Designing a minibinder against a cysteine-rich secretory protein family member

The target is a cysteine-rich secretory protein family protein from Rhodobacterales, or possibly one domain of it. Its binding site is a beta strand flanked by helices and loops.

Target sequence: MSVKQIFLCGILCLAPAGLLQAEPMRDVVSMVNKLRAENGLHALNVSPQLEKAADLHASDMARRGVLTHTGSNGSTPAKRAKRAGYKFCTVAENVAAGQLSSAEVMQAWANSPGHRKNMLKPKARDIAVVRGPNNNWVMMLAAKRGTC

Starting binder, 67 residues: NGITIHKIMSYTYLIPDDEDDYEVQTTTYIYYRDENGKRRVKSTSRTVRKNGDDEDVEEEEDDEDLD

Backbone model:
């Protein structure tokens, strides 16, 4: 039995911790900006503050096994944005579970009138999209205070 | 029995709160197959207002096929 066989087993044992984190989904942001351009709207910028807020909510929902806009501590999207350092004049959130790819979730949101309206808000300037570890999805859209 | 939930989506938005005056609307769609295998969608909407006059609406309809 060679030392290299032991090494391969060790690598497999070290992999699992990273699989429990939410992932930023910049390809979905690109799809939203394409939809916005087709509708005569300005592109949205990725906000690290909104990414942090979305990441925390996706992880919270994954831990609880629920799909909701209310965090385990009673937080709303607005409160999560403020806690992440985003001072807004407007904020919206889309969430989903059961979609298995960026293309699927974007199509589902774009074909739902209320979700689509959130993505096409004319005053929105910033966006974040994340995919949670249990395959839930969080999108936040917002504009900074004073810009509405 | 025989009901299978395939997808859930929800959205919410806040009407501007610069002056602490707000209305929050939340709508959730549940896509499922009923006991006969037919595609259905159920929606639940909740509106929360600063004055506390909340409104809940529940609807159910057939899920339309794509052409």
């Amino acid at each position: 039995m060679s030392v290299k066989q032991i090494f391969l087993c060790g690598i497999l044992c070290l992999a699992p911790a990273g699989l429990l984190q939410a992932e930023p989904m910049r390809d979905v942001v690109s799809m939203v900006n394409k939809l916005r351009a087709e509708n005569g709207l300005h592109a949205l910028n990725v906000s690290p503050q909104l990414e942090k807020a979305a990441d925390l909510h996706a992880s919270d929902m994954a831990r609880r096994g629920v799909l909701t806009h209310t965090g385990s501590n009673g937080s709303t999207p607005a409160k999560r944005a403020k806690r992440a350092g985003y001072k807004f004049c407007t904020v919206a959130e889309n969430v989903a579970a059961g979609q298995l790819s960026s293309a699927e979730v974007m199509q589902a949101w774009a074909n739902s009138p209320g979700h689509r309206k959130n993505m096409l808000k004319p005053k929105a300037r910033d966006i974040a999209v994340v995919r949670g570890p249990n395959n839930n999805w969080v999108m936040m859209l917002a504009a900074k205070r004073g810009t509405c | 029995n025989g009901i299978t939930i395939h997808k859930i989506m929800s959205y919410t938005y806040l009407i501007p709160d610069d002056e602490d005056d707000y209305e929050v609307q939340t709508t959730t769609y549940i896509y499922y197959r009923d006991e006969n295998g037919k595609r259905r969608v159920k929606s639940t909407s909740r509106t929360v207002r600063k004055n506390g006059d909340d409104e809940d609406v529940e609807e159910e309809e057939d899920d339309e096929d794509l052409d």

At the start, the binder's first strand runs alongside the target's strand, with Ile8, Ser10, Thr12 and Leu14 pairing through backbone hydrogen bonds with target Ala97, Val95, Glu93 and Val91. Throughout, residues numbered 67 or higher are the target's, and the rest are the binder's. Every structure and effect described here comes from computation, not measurement.

Trial 1. Problem: Binder Leu14, in a loop, pairs with the backbone of target Val91. Might you tell me whether phenylalanine in place of Leu14 makes a weaker binder? Solution: Not weaker, just about equivalent in the prediction. The ring rests against Phe88 and Val91 and the pairing survives, but the added contact seems to count for little. The starting design stays.

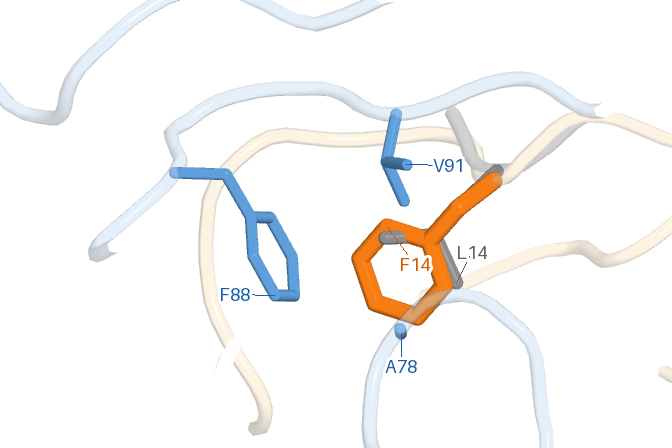
Phenylalanine (orange) in place of Leu14 (gray), with target Ala78, Phe88 and Val91 (blue). Here and below, any dashes link polar atoms that lie close in one sampled model; some don't hold up in repeat predictions, and the text doesn't count them.

Trial 2. Problem: Tyr11, in the first strand, lies against target Gly114 and His115 and makes a backbone hydrogen bond to His69. Does tryptophan in place of Tyr11 weaken or strengthen the association? Solution: It is predicted to strengthen it, and the swap is carried forward. Tryptophan keeps the same partners, while Leu14 gains a backbone hydrogen bond to Thr90. The larger ring may cover this patch more fully.

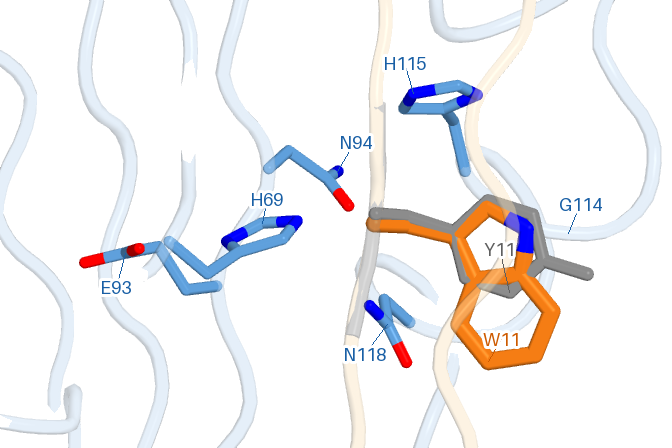
Tryptophan in place of Tyr11, with target His69, Gly114 and His115.

Trial 3. Problem: Leu14 now touches target Phe88 and Val91, with backbone hydrogen bonds to Thr90 and Val91. True or false: compared with the best design so far, glutamine in place of Leu14 changes binding very little. Solution: False; predicted binding deteriorates, and the swap is dropped. The variant cannot be placed reliably on the target. A polar amide probably suits this greasy patch less well than leucine.

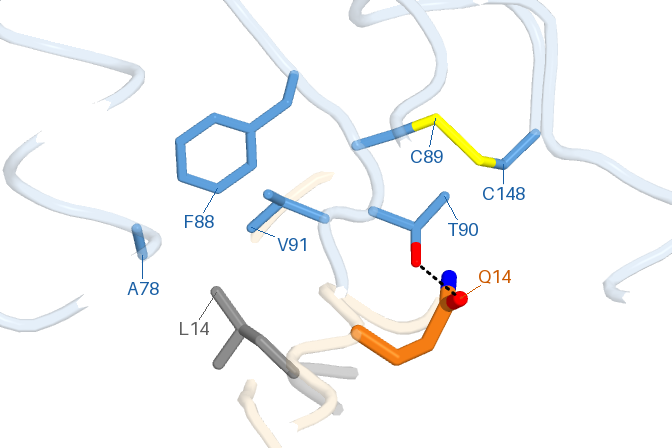
Glutamine in place of Leu14, with target Phe88, Thr90 and Val91.

Trial 4. Problem: With Trp11 present and Leu14 against target Phe88 and Val91, would phenylalanine in place of Leu14 make a weaker binder? Solution: No, it is computed to be about the same, so leucine stays. The ring touches Phe88, the backbone bonds persist, and Thr12 gains contact with Glu93. Either hydrophobic side chain appears to serve.

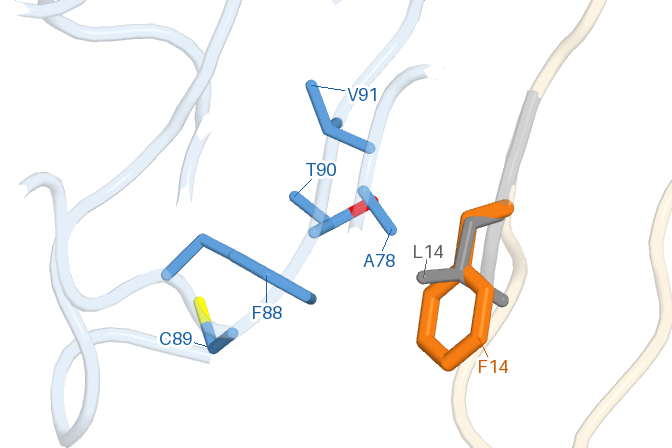
Phenylalanine in place of Leu14, with target Phe88, Cys89, Thr90 and Val91.

Trial 5. Problem: Thr12, in the first strand, touches target His69, pairs with Glu93 and makes a backbone hydrogen bond to Asn118. Does leucine in place of Thr12 weaken or strengthen the association? Solution: It greatly weakens the modelled association and is set aside. No dependable arrangement emerges, so the reason is a guess: threonine, branched next to the backbone, may hold the strand's shape better.

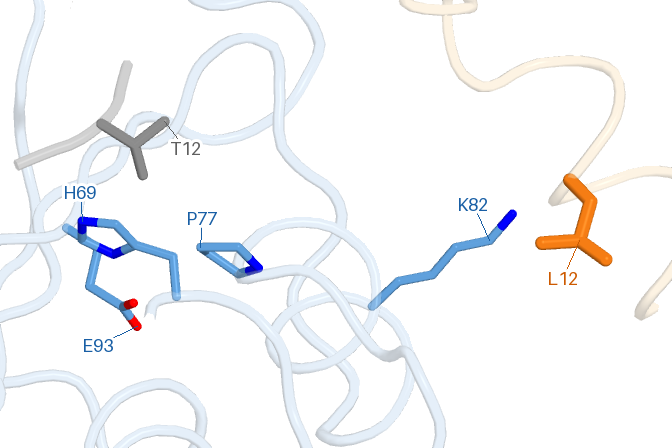
Leucine in place of Thr12, overlaid on the earlier design's pose, with target His69, Pro77 and Glu93.

Trial 6. Problem: Ile15 sits in a binder loop, without any lasting contact with the target. True or false: glutamate in place of Ile15 changes binding very little. Solution: False; predicted binding improves greatly, making this the best design so far. Glutamate finds no regular partner either, but the binder shifts. His6 now meets Gly98 and Gln99, Ile8 leaves Leu67 and Ala97, and Lys7 loses a salt bridge to Glu104. The strand pairing slips by one residue, so that Lys7, Met9 and Trp11 face Ala97, Val95 and Glu93. Glutamate may favor this new register indirectly, though its contacts do not show how.

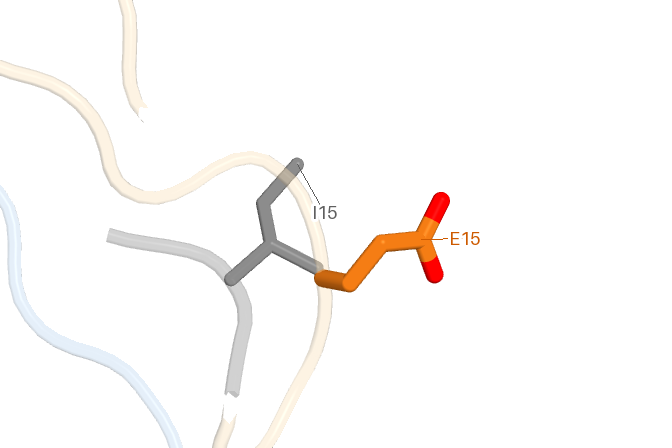
Glutamate in place of Ile15, with no target residue near enough to draw.

Trial 7. Problem: Loop residue Glu19 now touches target Ala78 and forms a salt bridge with Lys82. Could you say whether tryptophan in place of Glu19 makes a weaker binder? Solution: Yes, a far weaker one by prediction, so glutamate stays. Tryptophan lies against Phe88 instead, Trp11 trades Thr76 for Val91, and Tyr13 loses its hydrogen bonds to Thr76 and Ala78. The charge pair probably helps anchor the loop to the target's helix.

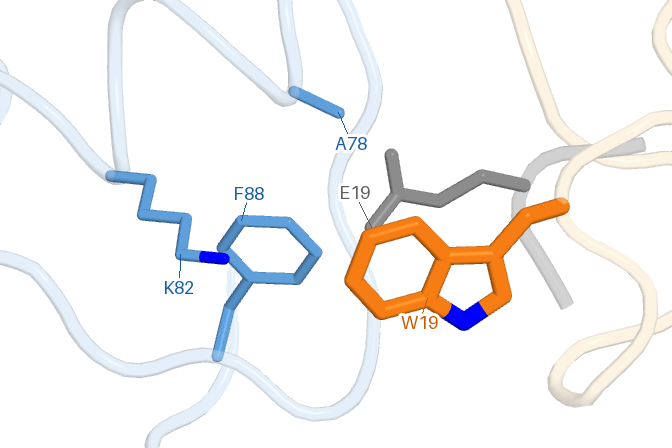
Tryptophan in place of Glu19, with target Ala78, Lys82 and Phe88.

Trial 8. Problem: Tyr13, in the first strand, hydrogen bonds to target Thr76 and the Ala78 backbone, and touches Ala78 and Val91. Does phenylalanine in place of Tyr13 weaken or strengthen the association? Solution: It sharply weakens the computed association and is not kept. The ring now contacts Ala78, Phe88, Cys89 and Thr90 without those hydrogen bonds, while Trp11 loses Thr76 and Thr12 loses its bond to Asn118. Only a hydroxyl is removed, which suggests that this group fixes the ring's position.

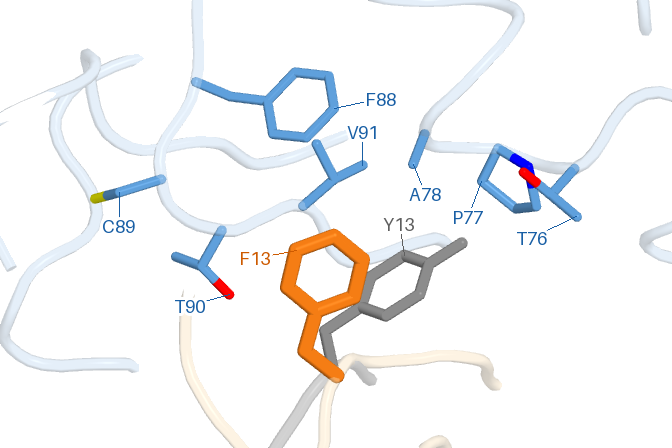
Phenylalanine in place of Tyr13, with target Thr76, Ala78, Phe88 and Val91.

Trial 9. Problem: Trp11 lies against target His69, Thr76 and Pro77, with backbone hydrogen bonds to His69, Glu93 and Asn118. True or false: aspartate in place of Trp11 changes binding very little. Solution: False; expected binding deteriorates severely, and tryptophan stays. The variant's placement is uncertain. A small carboxylate presumably cannot cover the surface that the ring does, and Glu93 may repel it.

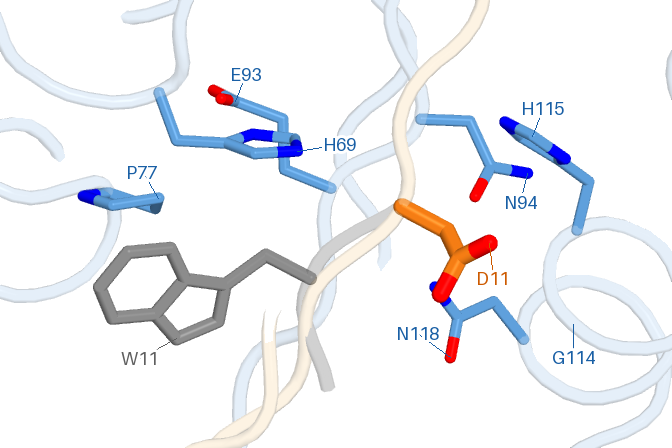
Aspartate in place of Trp11, with target His69, Pro77, Glu93 and Asn118.

Trial 10. Problem: Loop residue Asp17 touches target Cys89 and pairs with its backbone. Might tyrosine in place of Asp17 make a weaker binder? Solution: Yes, much weaker as modelled, and the swap is discarded. Tyrosine settles on no target residue, and Glu19 loses Ala78 and Lys82. Aspartate often stabilizes turns, so it may shape the loop that presents Glu19.

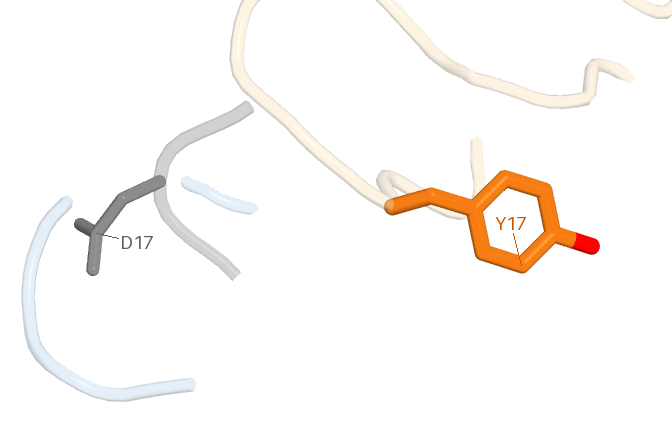
Tyrosine in place of Asp17, with the old binder overlaid on the new pose and no target residue within drawing range.

Trial 11. Problem: His6, early in the first strand, touches target Gly98 and Gln99 and hydrogen bonds to the Gly98 backbone. Does leucine in place of His6 weaken or strengthen the association? Solution: It is predicted to weaken it greatly, so histidine stays. Leucine touches the same residues, but its side chain cannot hydrogen bond. Farther along, Trp11 and Tyr13 lose Thr76, although Asp17 gains a salt bridge with Arg145. Histidine's polar contact likely helps seat the whole strand.

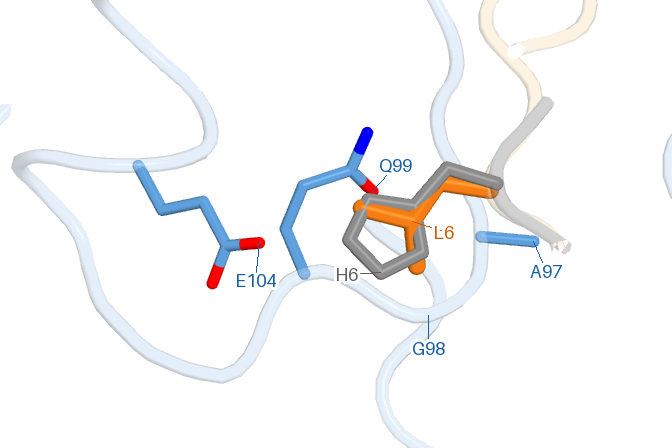
Leucine in place of His6, with target Ala97, Gly98 and Gln99.

Trial 12. Problem: Met9, in mid-strand, nestles among target Leu67, Thr68, His69 and Val95, with backbone hydrogen bonds to His69, Val95 and His115. True or false: valine in place of Met9 changes binding very little. Solution: False; computed binding deteriorates, and the swap is dropped. Valine keeps all of these except Thr68, and Gln25 gains a hydrogen bond to Ser112. The shorter side chain seems unable to fill the same space.

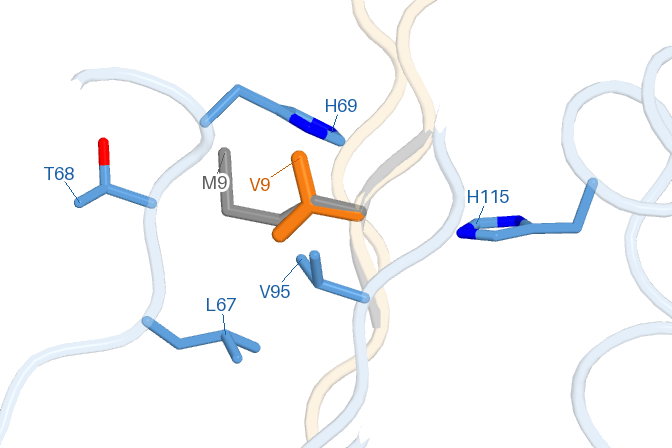
Valine in place of Met9, with target Leu67, Thr68, His69 and Val95.

Trial 13. Problem: Consider Met9 again, reaching across target Leu67, Thr68, His69 and Val95. Would you expect leucine in place of Met9 to make a weaker binder? Solution: Yes, far weaker in the prediction, so methionine stays. Leucine misses Thr68 and also the backbone bond to His69. Trp11 and Tyr13 lose Thr76, and new hydrogen bonds from Thr27 to Ser112 and Tyr29 to Ala108 do not compensate. Taken with valine, this suggests that the spot prefers a long, unbranched side chain.

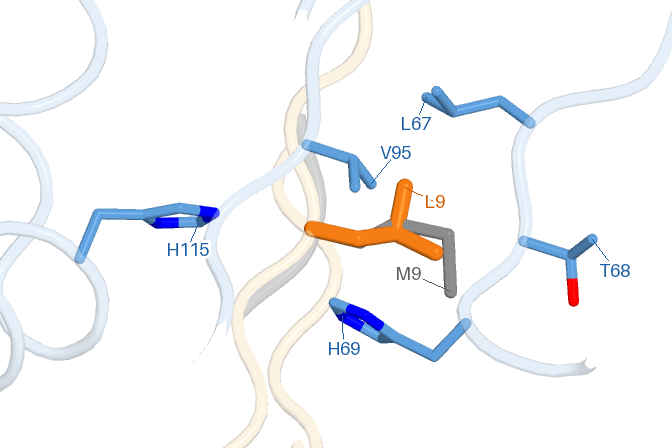
Leucine in place of Met9, with target Leu67, Thr68, His69 and Val95.

Trial 14. Problem: Glu19 rests on target Ala78 and pairs its charge with Lys82. Does aspartate in place of Glu19 weaken or strengthen the association? Solution: It greatly weakens the predicted association and is not kept. Aspartate has no lasting target contact, and the binder shifts: Ile8 returns to Leu67 and Ala97, while His6 leaves Gly98 and Gln99. The charge is unchanged, so glutamate's extra reach probably matters too.

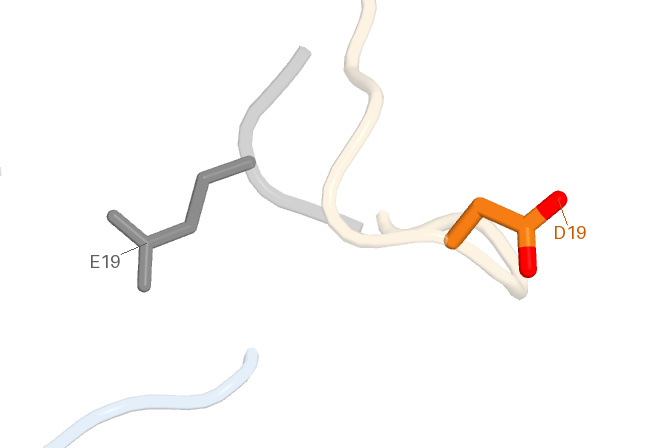
Aspartate in place of Glu19, with the old binder overlaid on the new pose and no target residue close enough to show.

Trial 15. Problem: Tyr13 hydrogen bonds to target Thr76 and Ala78 and leans on Val91. True or false: aspartate in place of Tyr13 changes binding very little. Solution: False; modelled binding deteriorates, and tyrosine stays. Aspartate hydrogen bonds to Thr90 and Val91 and forms a salt bridge with Lys121, while Trp11 loses Thr76 and Thr12 loses its bond to Asn118. The new polar contacts may partly replace tyrosine's, which would explain a smaller loss than with phenylalanine.

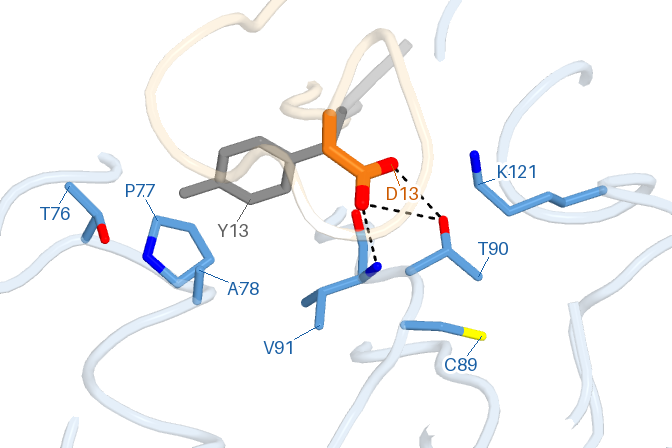
Aspartate in place of Tyr13, with target Thr76, Thr90, Val91 and Lys121.

Trial 16. Problem: Lys7, in the first strand, lies against target Leu67 and pairs with Ala97. Can you tell me whether tyrosine in place of Lys7 makes a weaker binder? Solution: Yes, it is expected to be far weaker, so lysine stays. The variant has no trustworthy placement, leaving no contacts to explain the loss. A rigid ring may fit beside Leu67 less easily than a flexible chain.

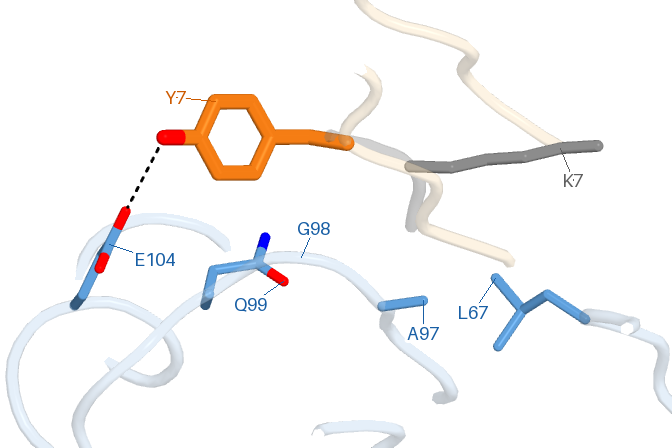
Tyrosine in place of Lys7, with target Leu67, Ala97 and Glu104.

Trial 17. Problem: Asp17 holds the binder's loop against target Cys89. Does leucine in place of Asp17 weaken or strengthen the association? Solution: It severely weakens the computed association and is set aside. Leucine finds no stable partner, and the binder moves, with Ile8 back on Leu67 and Ala97 and His6 off Gly98 and Gln99. As with tyrosine, a larger and less polar residue seems to upset the loop.

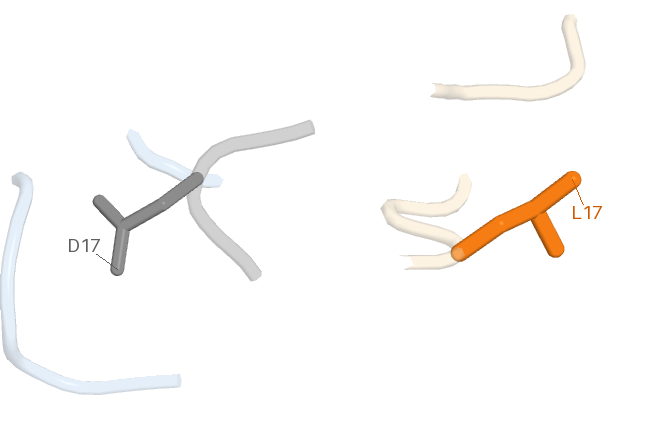
Leucine in place of Asp17, with the old binder overlaid on the new pose and no target residue near enough to appear.

Trial 18. Problem: In the current register, Thr12 hydrogen bonds to target Asn118. True or false: compared with the best design so far, leucine in place of Thr12 changes binding very little. Solution: False; predicted binding deteriorates greatly, and threonine stays. Leucine touches His69 and Pro77 and pairs with Glu93, Ile8 pairs with Ala97 again, and His6 loses its contacts. The strand has returned to its starting register. Since leucine fares badly in both backgrounds, a small, polar, strand-favoring residue probably suits this position.

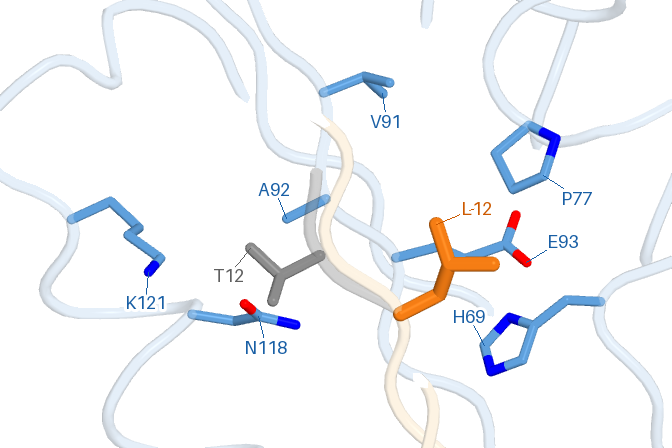
Leucine in place of Thr12, with target His69, Pro77, Glu93 and Asn118.

The best design overall comes from trial 6. It carries tryptophan in place of Tyr11 and glutamate in place of Ile15, and is predicted to bind far better than the start, through a confidently modelled interface.

Final binder: NGITIHKIMSWTYLEPDDEDDYEVQTTTYIYYRDENGKRRVKSTSRTVRKNGDDEDVEEEEDDEDLD

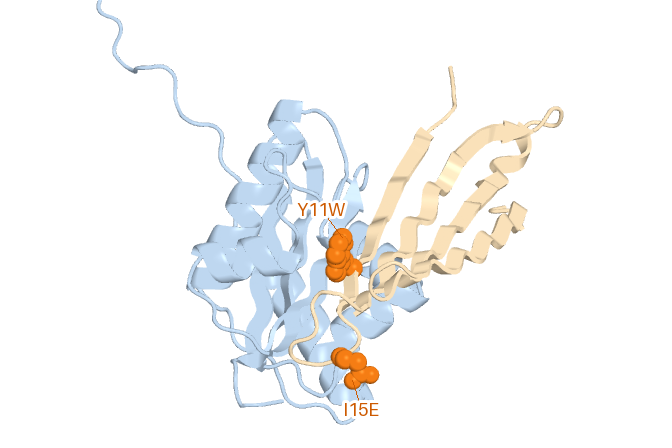
The final complex, with the target pale blue, the binder pale orange and the side chains that differ from the start as orange spheres.

What does this target want from a binder? The predictions favor a strand that pairs with the target's own, setting binder positions 7, 9 and 11 opposite Ala97, Val95 and Glu93. Along it, they favor long, unbranched methionine at 9, reaching Thr68, and a large aromatic ring at 11, against His69, Thr76 and Pro77. Polar side chains appear to hold the strand in position: histidine at 6 for Gly98, threonine at 12 for Asn118, and tyrosine at 13 for Thr76 and Ala78. In the loop, they favor aspartate at 17 beside Cys89, glutamate at 19 to reach Lys82, and glutamate over isoleucine at 15, even without a direct contact.

Position 14, tested only before the register changes, accepts leucine or phenylalanine but fares worse with glutamine. Elsewhere, the predictions argue against replacing the polar anchors with hydrophobic residues, putting a branched side chain at 9, tyrosine at 7 or aspartate at 11 or 13, and shortening the acidic side chain at 19.